Researcher: The target is a CGGC domain-containing protein, possibly a single domain of it: MPKVLIIACGSYADNQFGCPGDWKCLTGAVEKRGPFANYDDDVKVIGFLKCKCPGRSLIGNIKATKAKVDFDVIHISNCMAKAEPTCKNHDLEKLPAQIEEAIGVKVVVGTHDFG

The starting antibody Fv, numbered sequentially along each chain, is: VH: DVQLQESGPSLVKPSQTLSLTCSVTGDSITSLNWSWIRKFPGNRLEYMGYVGSDGDVVYNPSLKSRISITRDTSKNQYYLDLNSVTTEDTATYYCANSGGEYWGQGTLVTVSA VL: DIVLTQSPATLSVTPGNSVSLSCRASQSVSMALHWYQQKSHESPRLLIKYAAFKVSGIPSRFRGRGRGTRFRLSINSVETEDFGMYFCQQTKSSHKTFGGGTKLEIK

A model of the two together, with the target as the first chain:
Amino acid sequence: MPKVLIIACGSYADNQFGCPGDWKCLTGAVEKRGPFANYDDDVKVIGFLKCKCPGRSLIGNIKATKAKVDFDVIHISNCMAKAEPTCKNHDLEKLPAQIEEAIGVKVVVGTHDFG
Amino acid sequence: DVQLQESGPSLVKPSQTLSLTCSVTGDSITSLNWSWIRKFPGNRLEYMGYVGSDGDVVYNPSLKSRISITRDTSKNQYYLDLNSVTTEDTATYYCANSGGEYWGQGTLVTVSA
Amino acid sequence: DIVLTQSPATLSVTPGNSVSLSCRASQSVSMALHWYQQKSHESPRLLIKYAAFKVSGIPSRFRGRGRGTRFRLSINSVETEDFGMYFCQQTKSSHKTFGGGTKLEIK
Repeated sequence: MPKVLIIACGSYADNQFGCPGDWKCLTGAVEKRGPFANYDDDVKVIGFLKCKCPGRSLIGNIKATKAKVDFDVIHISNCMAKAEPTCKNHDLEKLPAQIEEAIGVKVVVGTHDFG
Repeated sequence: DVQLQESGPSLVKPSQTLSLTCSVTGDSITSLNWSWIRKFPGNRLEYMGYVGSDGDVVYNPSLKSRISITRDTSKNQYYLDLNSVTTEDTATYYCANSGGEYWGQGTLVTVSA
Repeated sequence: DIVLTQSPATLSVTPGNSVSLSCRASQSVSMALHWYQQKSHESPRLLIKYAAFKVSGIPSRFRGRGRGTRFRLSINSVETEDFGMYFCQQTKSSHKTFGGGTKLEIK
């Protein structure tokens, strides 16, 4: 059973106009939708972490979580990966590799279907 | 597109220092961790160490007394210095990011009198 | 050090047949186990990250599985371009280590 940490954009998750409030990032994991359908087993969401702009503490906060809670994989939520407007502080094409190298776990982009 | 290229001497005498340069294009070397790996005759791979995006280093314990990995962010290059080499250090040396997505072509370094 | 033992050392196969390569770790590496291919005169090529995640552009005939101490790389319907060395690598510890490799060769 893969243990999952979800990362979301704090600017969108905390703002009613950005986040629709339907929590598809969480229900996607429970119902194995989108990227979560690729796992053989059910997943266990062990945490939910918001990136606070400008995002300089994101990796540090992930490290702090890893020191306290075991997890196997990180999923970057759709609100962060497909933000409109696009995040100005992170290059979402490079960020997964940066987190993987710093943390030592796989980073998957997405938490539910995009359409 | 990230590209890496090793440069340095192909022949080094025993007891000297082996010094190699990895030139990185297509990304800043502050964005990832950057490694040196070598392949011995007989197809054995050895991880030598890396310099992190923050400038910290981690070395293979068996090499710790004679290895140095450094970087120059203004040149977008990082370096390997291996002191007091012997013929056992003859290998193909690769630079790569620590995640293994990007590799240089490798450079054969022969240690011989 | 975390020791990775690959078996078999050499695997002879006729193109079109399927193979499975083994990597065993001396202690748990969780999912932090990766697979590389290296052909003669080429740099290593990352095939599989974190036990099971294929890298972009890697053919679907390559599949990774495993967790903890036991890992396998499967190649369904081996093609002539697949012959070469295969290495596993663990990144659980700060000192990263490779397995001894499996040579995949034509029968």

Modeller: All structures and binding changes here are computed predictions, not measurements.

Researcher: What does heavy-chain L32D, in CDR-H1, do?

Modeller: It ranks worse, so the parent sequence stays. Leu32 rests against Ala97, Gln98 and Glu101 on a target helix, whereas Asp32 yields no reliable pose. A carboxylate probably sits poorly beside that glutamate.

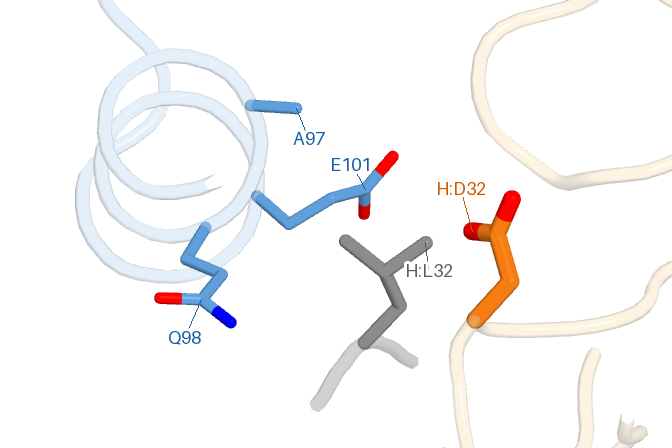
Heavy-chain L32D near target Ala97, Gln98 and Glu101, with the old side chain gray, the new one orange and target residues blue. Each close-up shows one of several predicted models, with close polar atoms joined by dashes; the text counts only contacts that most of the models share.

Researcher: And heavy-chain S31D + light-chain S30K, in the first CDR of each chain?

Modeller: The modelled interaction gets stronger, and both are carried forward. Heavy-chain Ser31 only grazes target Gln98, while Asp31 makes a backbone hydrogen bond to it and a salt bridge with target Lys94. Light-chain position 30 trades a hydrogen bond to target Asp72 for a faint touch on Asp70. The new salt bridge is a plausible cause, but neither substitution is isolated.

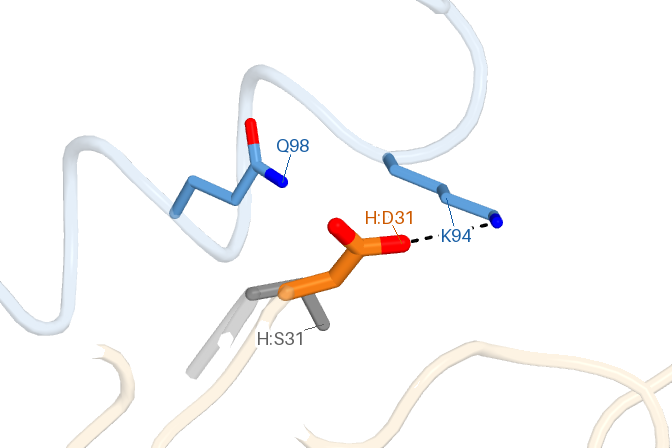
Heavy-chain S31D with target Lys94 and Gln98.

Researcher: How does heavy-chain L32H fare?

Modeller: It ranks better and joins the parent sequence. Leucine's broad helix contact gives way to a ring that lies against target Glu101 and hydrogen-bonds to it, which may explain the gain. Heavy-chain Asp31 takes over from Asp27 in packing against target Lys94, while heavy-chain Asn97 and Gly99 lose their hydrogen bonds to target Glu101.

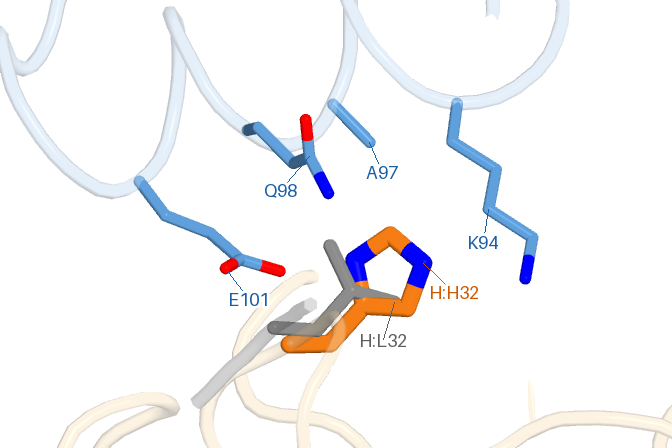
Heavy-chain L32H with target Lys94, Ala97, Gln98 and Glu101.

Researcher: What about light-chain K54R, in CDR-L2?

Modeller: The ranking is essentially unchanged, and Lys54 stays. Neither side chain makes lasting contact with the target.

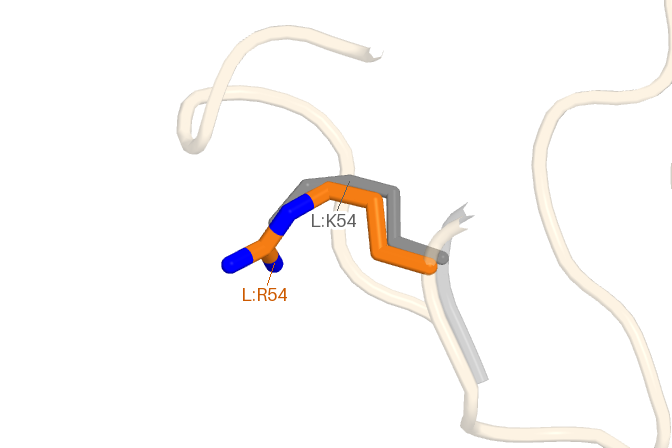
Light-chain K54R, with no target residue close enough to draw.

Researcher: What happens with heavy-chain H32R?

Modeller: The modelled interaction gets weaker, so His32 remains. Arginine might seem a natural partner for target Glu101, but it only brushes that residue and Ala97, losing histidine's hydrogen bond and packing. Opposite charge alone appears insufficient.

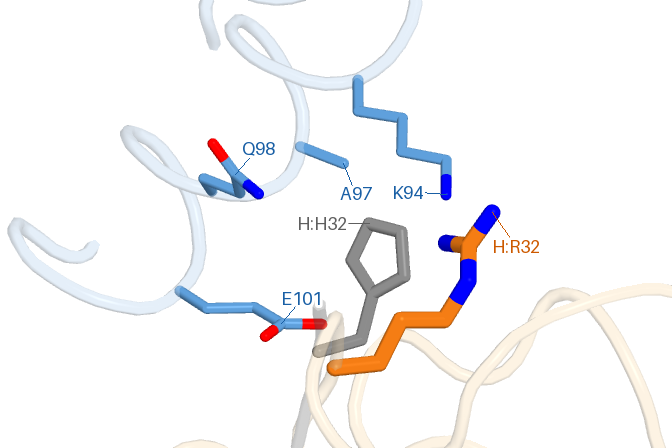
Heavy-chain H32R with target Lys94, Ala97, Gln98 and Glu101.

Researcher: And light-chain F53M, in CDR-L2?

Modeller: That is computed to be highly unfavorable and is dropped. Phe53 lies against target Tyr39, Lys106 and Val108, but with methionine the complex has no dependable pose. A flexible hydrophobic chain apparently cannot replace the flat ring.

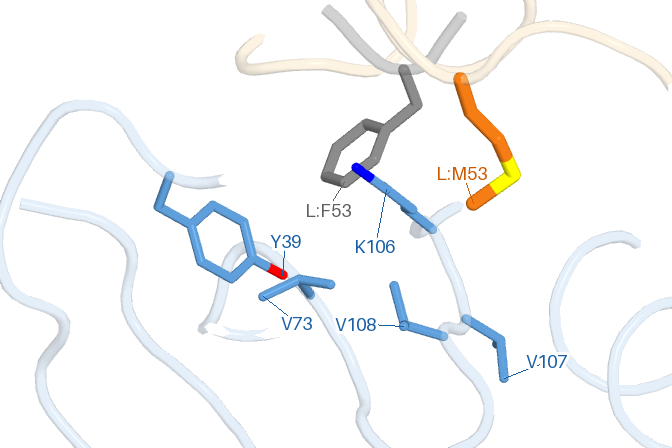
Light-chain F53M with target Tyr39, Val73, Lys106 and Val108.

Researcher: What of light-chain F53D?

Modeller: It ranks far worse, and Phe53 stays. Aspartate packs against target Lys106 and forms a salt bridge with it, but gives up Tyr39 and Val108. The antibody shifts, gaining a salt bridge from heavy-chain Asp54 to target Lys63 and hydrogen bonds to target Glu101, while losing packing on target Lys94 and Asp72. The new polar contacts seem a poor exchange for the ring.

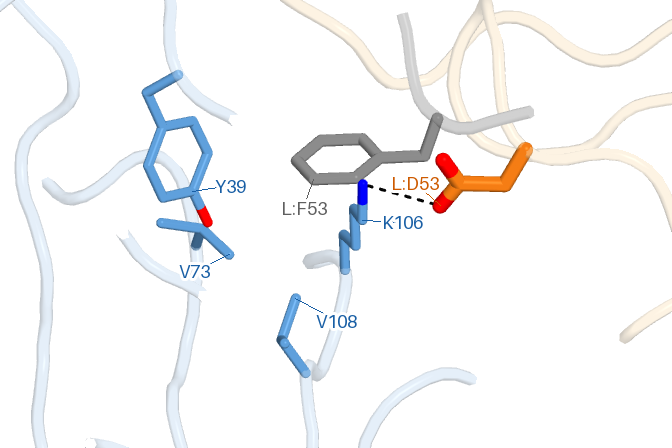
Light-chain F53D with target Tyr39, Val73, Lys106 and Val108.

Researcher: How does heavy-chain H32K compare?

Modeller: The modelled interaction gets much weaker, so it is discarded. Lysine scarcely reaches target Glu101, and neighboring heavy-chain Asp31 loses its packing on target Lys94 and its backbone bond to Gln98. Like arginine, this long, flexible cation seems unable to settle where histidine does.

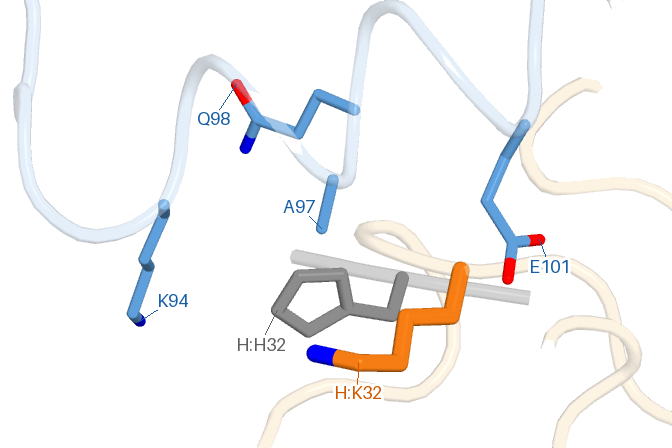
Heavy-chain H32K with target Lys94, Ala97, Gln98 and Glu101.

Researcher: And heavy-chain H32Y?

Modeller: It ranks about level with the parent sequence, which keeps His32. Tyrosine lacks the hydrogen bond but spreads across target Lys94, Ala97, Gln98 and Glu101. Wider packing may compensate, suggesting that a largely uncharged ring is what suits this position.

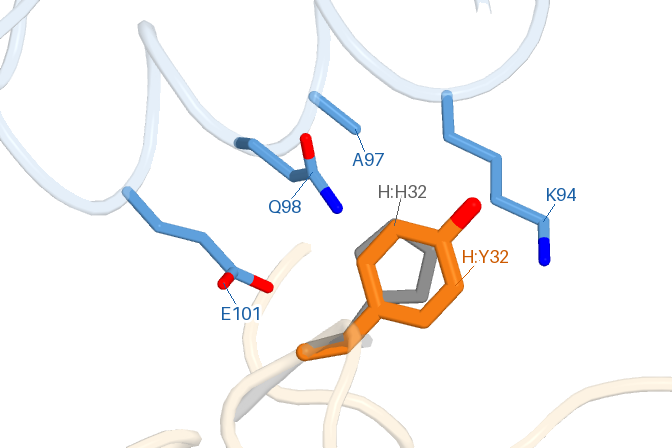
Heavy-chain H32Y with target Lys94, Ala97, Gln98 and Glu101.

Researcher: What does heavy-chain S98F, in CDR-H3, do?

Modeller: It is computed to be favorable and is carried forward. Serine has no consistent contact, whereas phenylalanine reaches target Glu101. The ring probably helps by covering the nonpolar part of that side chain.

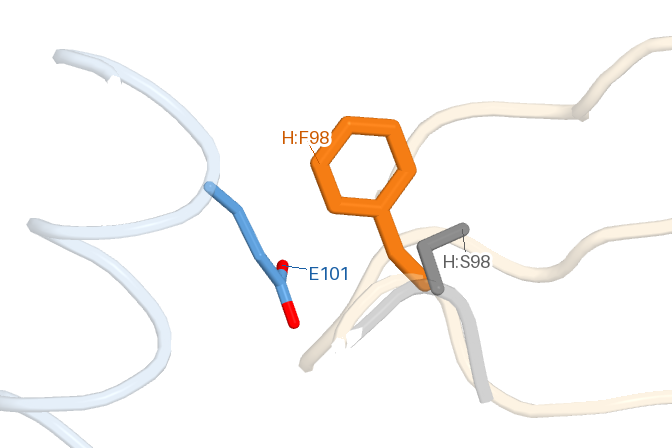
Heavy-chain S98F with target Glu101.

Researcher: What about heavy-chain D27N + light-chain Y50K, in CDR-H1 and CDR-L2?

Modeller: The variant ranks far worse, and neither is kept. In the parent sequence, heavy-chain Asp27 forms a salt bridge with target Lys94, and light-chain Tyr50 lies on target Gly104, Val105 and Lys106. The variant has no trustworthy pose. Losing the charge, losing the ring or placing lysine near target Lys106 could each contribute.

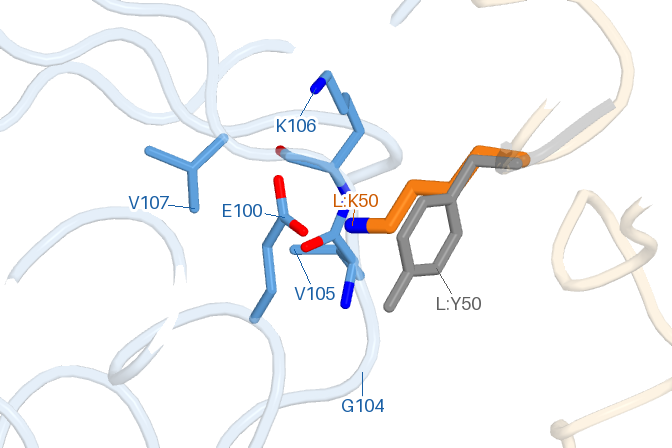
Light-chain Y50K, laid onto the earlier design's pose, with target Glu100, Gly104, Val105 and Lys106.

Researcher: And heavy-chain N33Y + light-chain A32K, in CDR-H1 and CDR-L1?

Modeller: The modelled interaction holds steady, as does the parent sequence. Heavy-chain Tyr33 keeps asparagine's packing and backbone hydrogen bond with target Glu101. Light-chain Lys32, where alanine has no regular contact, bonds to the backbone of target Gly104 but approaches the positive Lys66. Those effects may cancel.

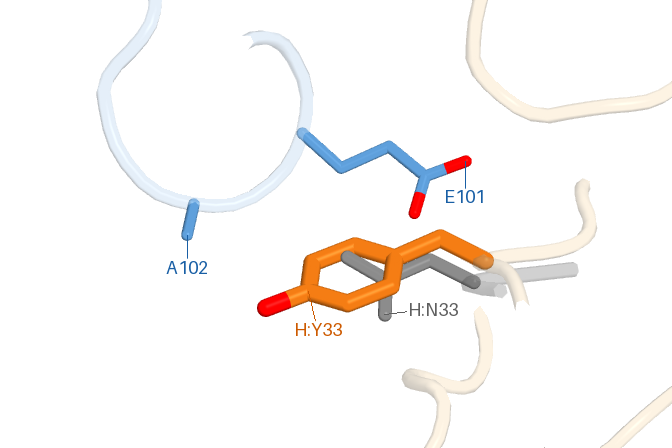
Heavy-chain N33Y with target Glu101 and Ala102.

Researcher: How does heavy-chain F98R + light-chain K49H, the latter in the framework, turn out?

Modeller: It is computed to be very unfavorable and is set aside. Heavy-chain Arg98 replaces packing on target Glu101 with a bond to its backbone. Light-chain position 49 loses its salt bridge to target Glu100, with histidine packing against and hydrogen-bonding to Lys106 instead. Light-chain Arg67 gains contacts with target Asp70 and Asp72 but nears Lys3. Meanwhile, heavy-chain Asp27, Asp31 and His32 lose polar links to the target helix. That loosening may explain the result, though neither substitution can be singled out.

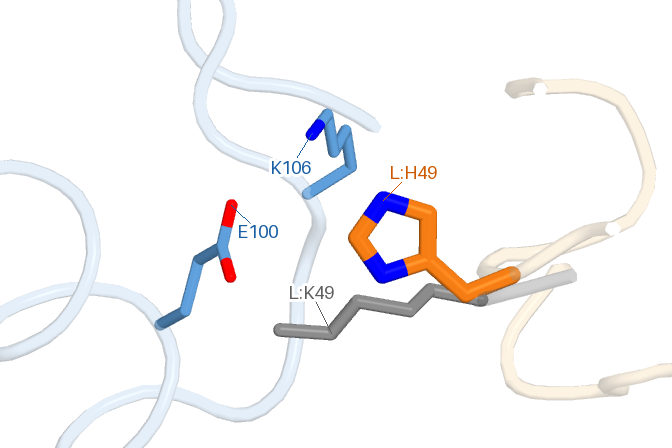
Light-chain K49H with target Glu100 and Lys106.

Researcher: What about heavy-chain E101D, in CDR-H3, + light-chain K54R?

Modeller: The ranking hardly moves, so neither is adopted. The shorter heavy-chain Asp101 no longer sits near the like charge of target Glu100, and light-chain position 54 still makes no contact. That repulsion seems to cost little.

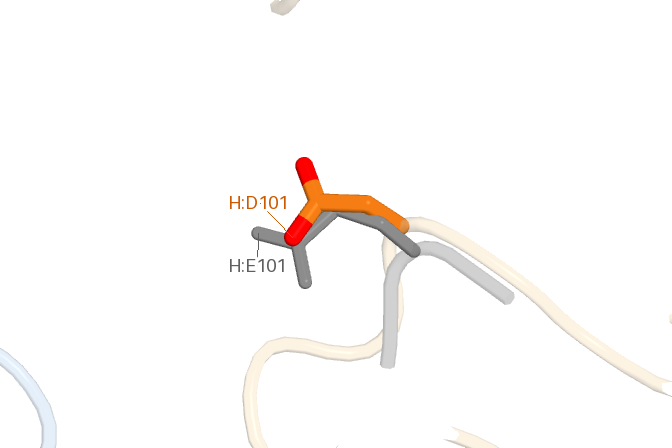
Heavy-chain E101D, with no target residue close enough to draw.

Researcher: And heavy-chain D27Y + H32E?

Modeller: The modelled interaction gets far weaker, and the parent sequence stands. No convincing pose emerges. The pair removes the acid that pairs with target Lys94 from position 27 and puts an acid where histidine bonds to target Glu101. The latter echoes L32D, but the effects cannot be separated.

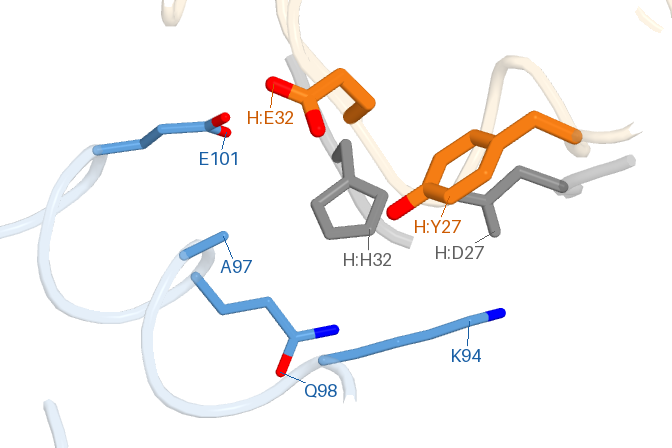
Heavy-chain H32E and D27Y with target Lys94, Ala97, Gln98 and Glu101.

Researcher: What does light-chain Y50S do?

Modeller: It ranks much worse, so Tyr50 stays, and the predicted pose is uncertain. Serine retains a hydroxyl but lacks the ring that covers target Gly104, Val105 and Lys106. This lone substitution suggests that the broad surface matters.

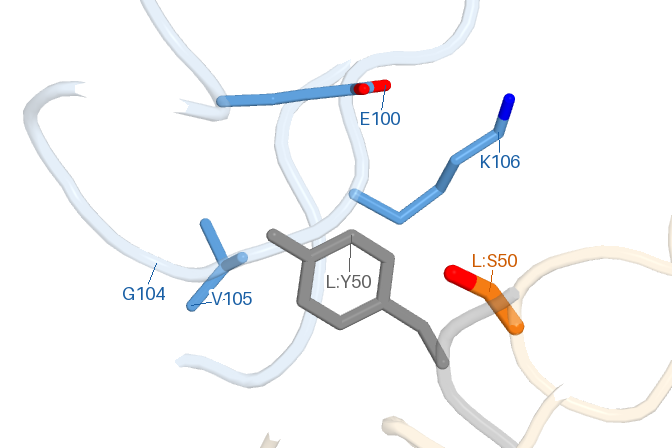
Light-chain Y50S with target Glu100, Gly104, Val105 and Lys106.

Researcher: How about light-chain K30H?

Modeller: That is computed to be unfavorable, and Lys30 is retained. In the current parent sequence, lysine forms a salt bridge with target Asp70, which histidine only skims. Histidine probably lacks the necessary reach and charge.

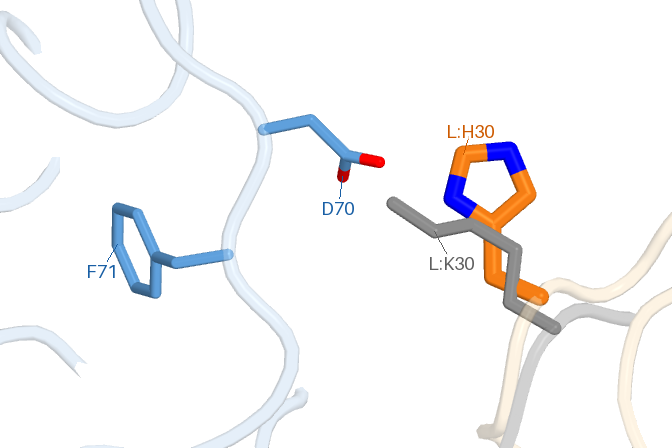
Light-chain K30H with target Asp70 and Phe71.

Researcher: And heavy-chain D27G + light-chain F53Y?

Modeller: The variant ranks far worse and is not kept. Glycine cannot make the salt bridge to target Lys94, and tyrosine adds a hydroxyl to the ring that meets target Tyr39, Lys106 and Val108. With no credible pose, either or both could be responsible.

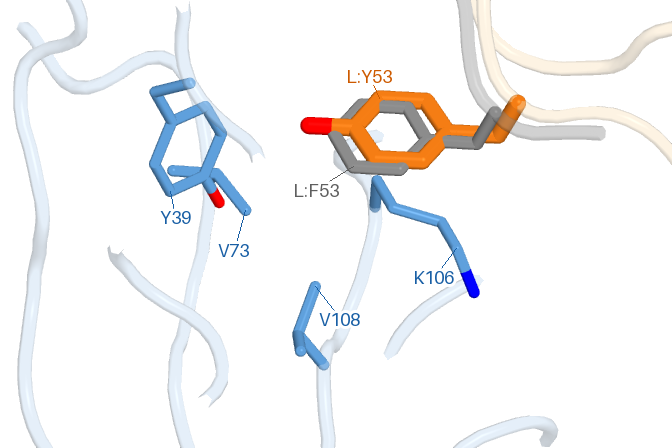
Light-chain F53Y with target Tyr39, Val73, Lys106 and Val108.

Researcher: Which design is best overall?

Modeller: The one with heavy-chain S31D + L32H + S98F and light-chain S30K. It ranks far better than the start and has a confidently predicted interface. Its sequence is: VH: DVQLQESGPSLVKPSQTLSLTCSVTGDSITDHNWSWIRKFPGNRLEYMGYVGSDGDVVYNPSLKSRISITRDTSKNQYYLDLNSVTTEDTATYYCANFGGEYWGQGTLVTVSA VL: DIVLTQSPATLSVTPGNSVSLSCRASQSVKMALHWYQQKSHESPRLLIKYAAFKVSGIPSRFRGRGRGTRFRLSINSVETEDFGMYFCQQTKSSHKTFGGGTKLEIK

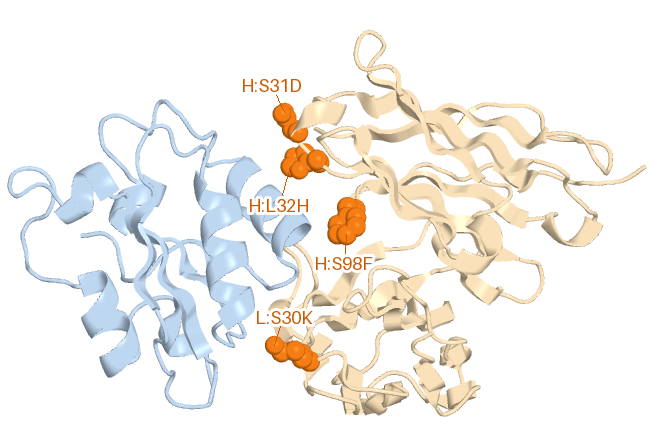
The whole final complex, with the target pale blue, the binder pale orange and side chains that differ from the start as orange spheres.

Researcher: What does this target want from a binder?

Modeller: The predictions favor aromatic packing flanked by complementary charges. Light-chain Tyr50 and Phe53 cover the target's Gly104 to Lys106 stretch, Tyr39 and Val108. Around target Glu101, they favor histidine or tyrosine at heavy-chain 32 and phenylalanine at heavy-chain 98, with heavy-chain Asn33 supplying a backbone bond.

Among the charges, heavy-chain Asp27 and Asp31 pair with target Lys94, and light-chain Lys30 with target Asp70. Light-chain framework residues Lys49, Arg63 and Arg67 meet target Glu100, Asp40 and Asp72, respectively. Of these pairings, only that of Lys30 is tested alone.

The predictions argue against acids or long cations at heavy-chain 32, and against removing either light-chain ring, even in exchange for a salt bridge. Conservative changes at light-chain 54 and heavy-chain 101 appear to make little difference.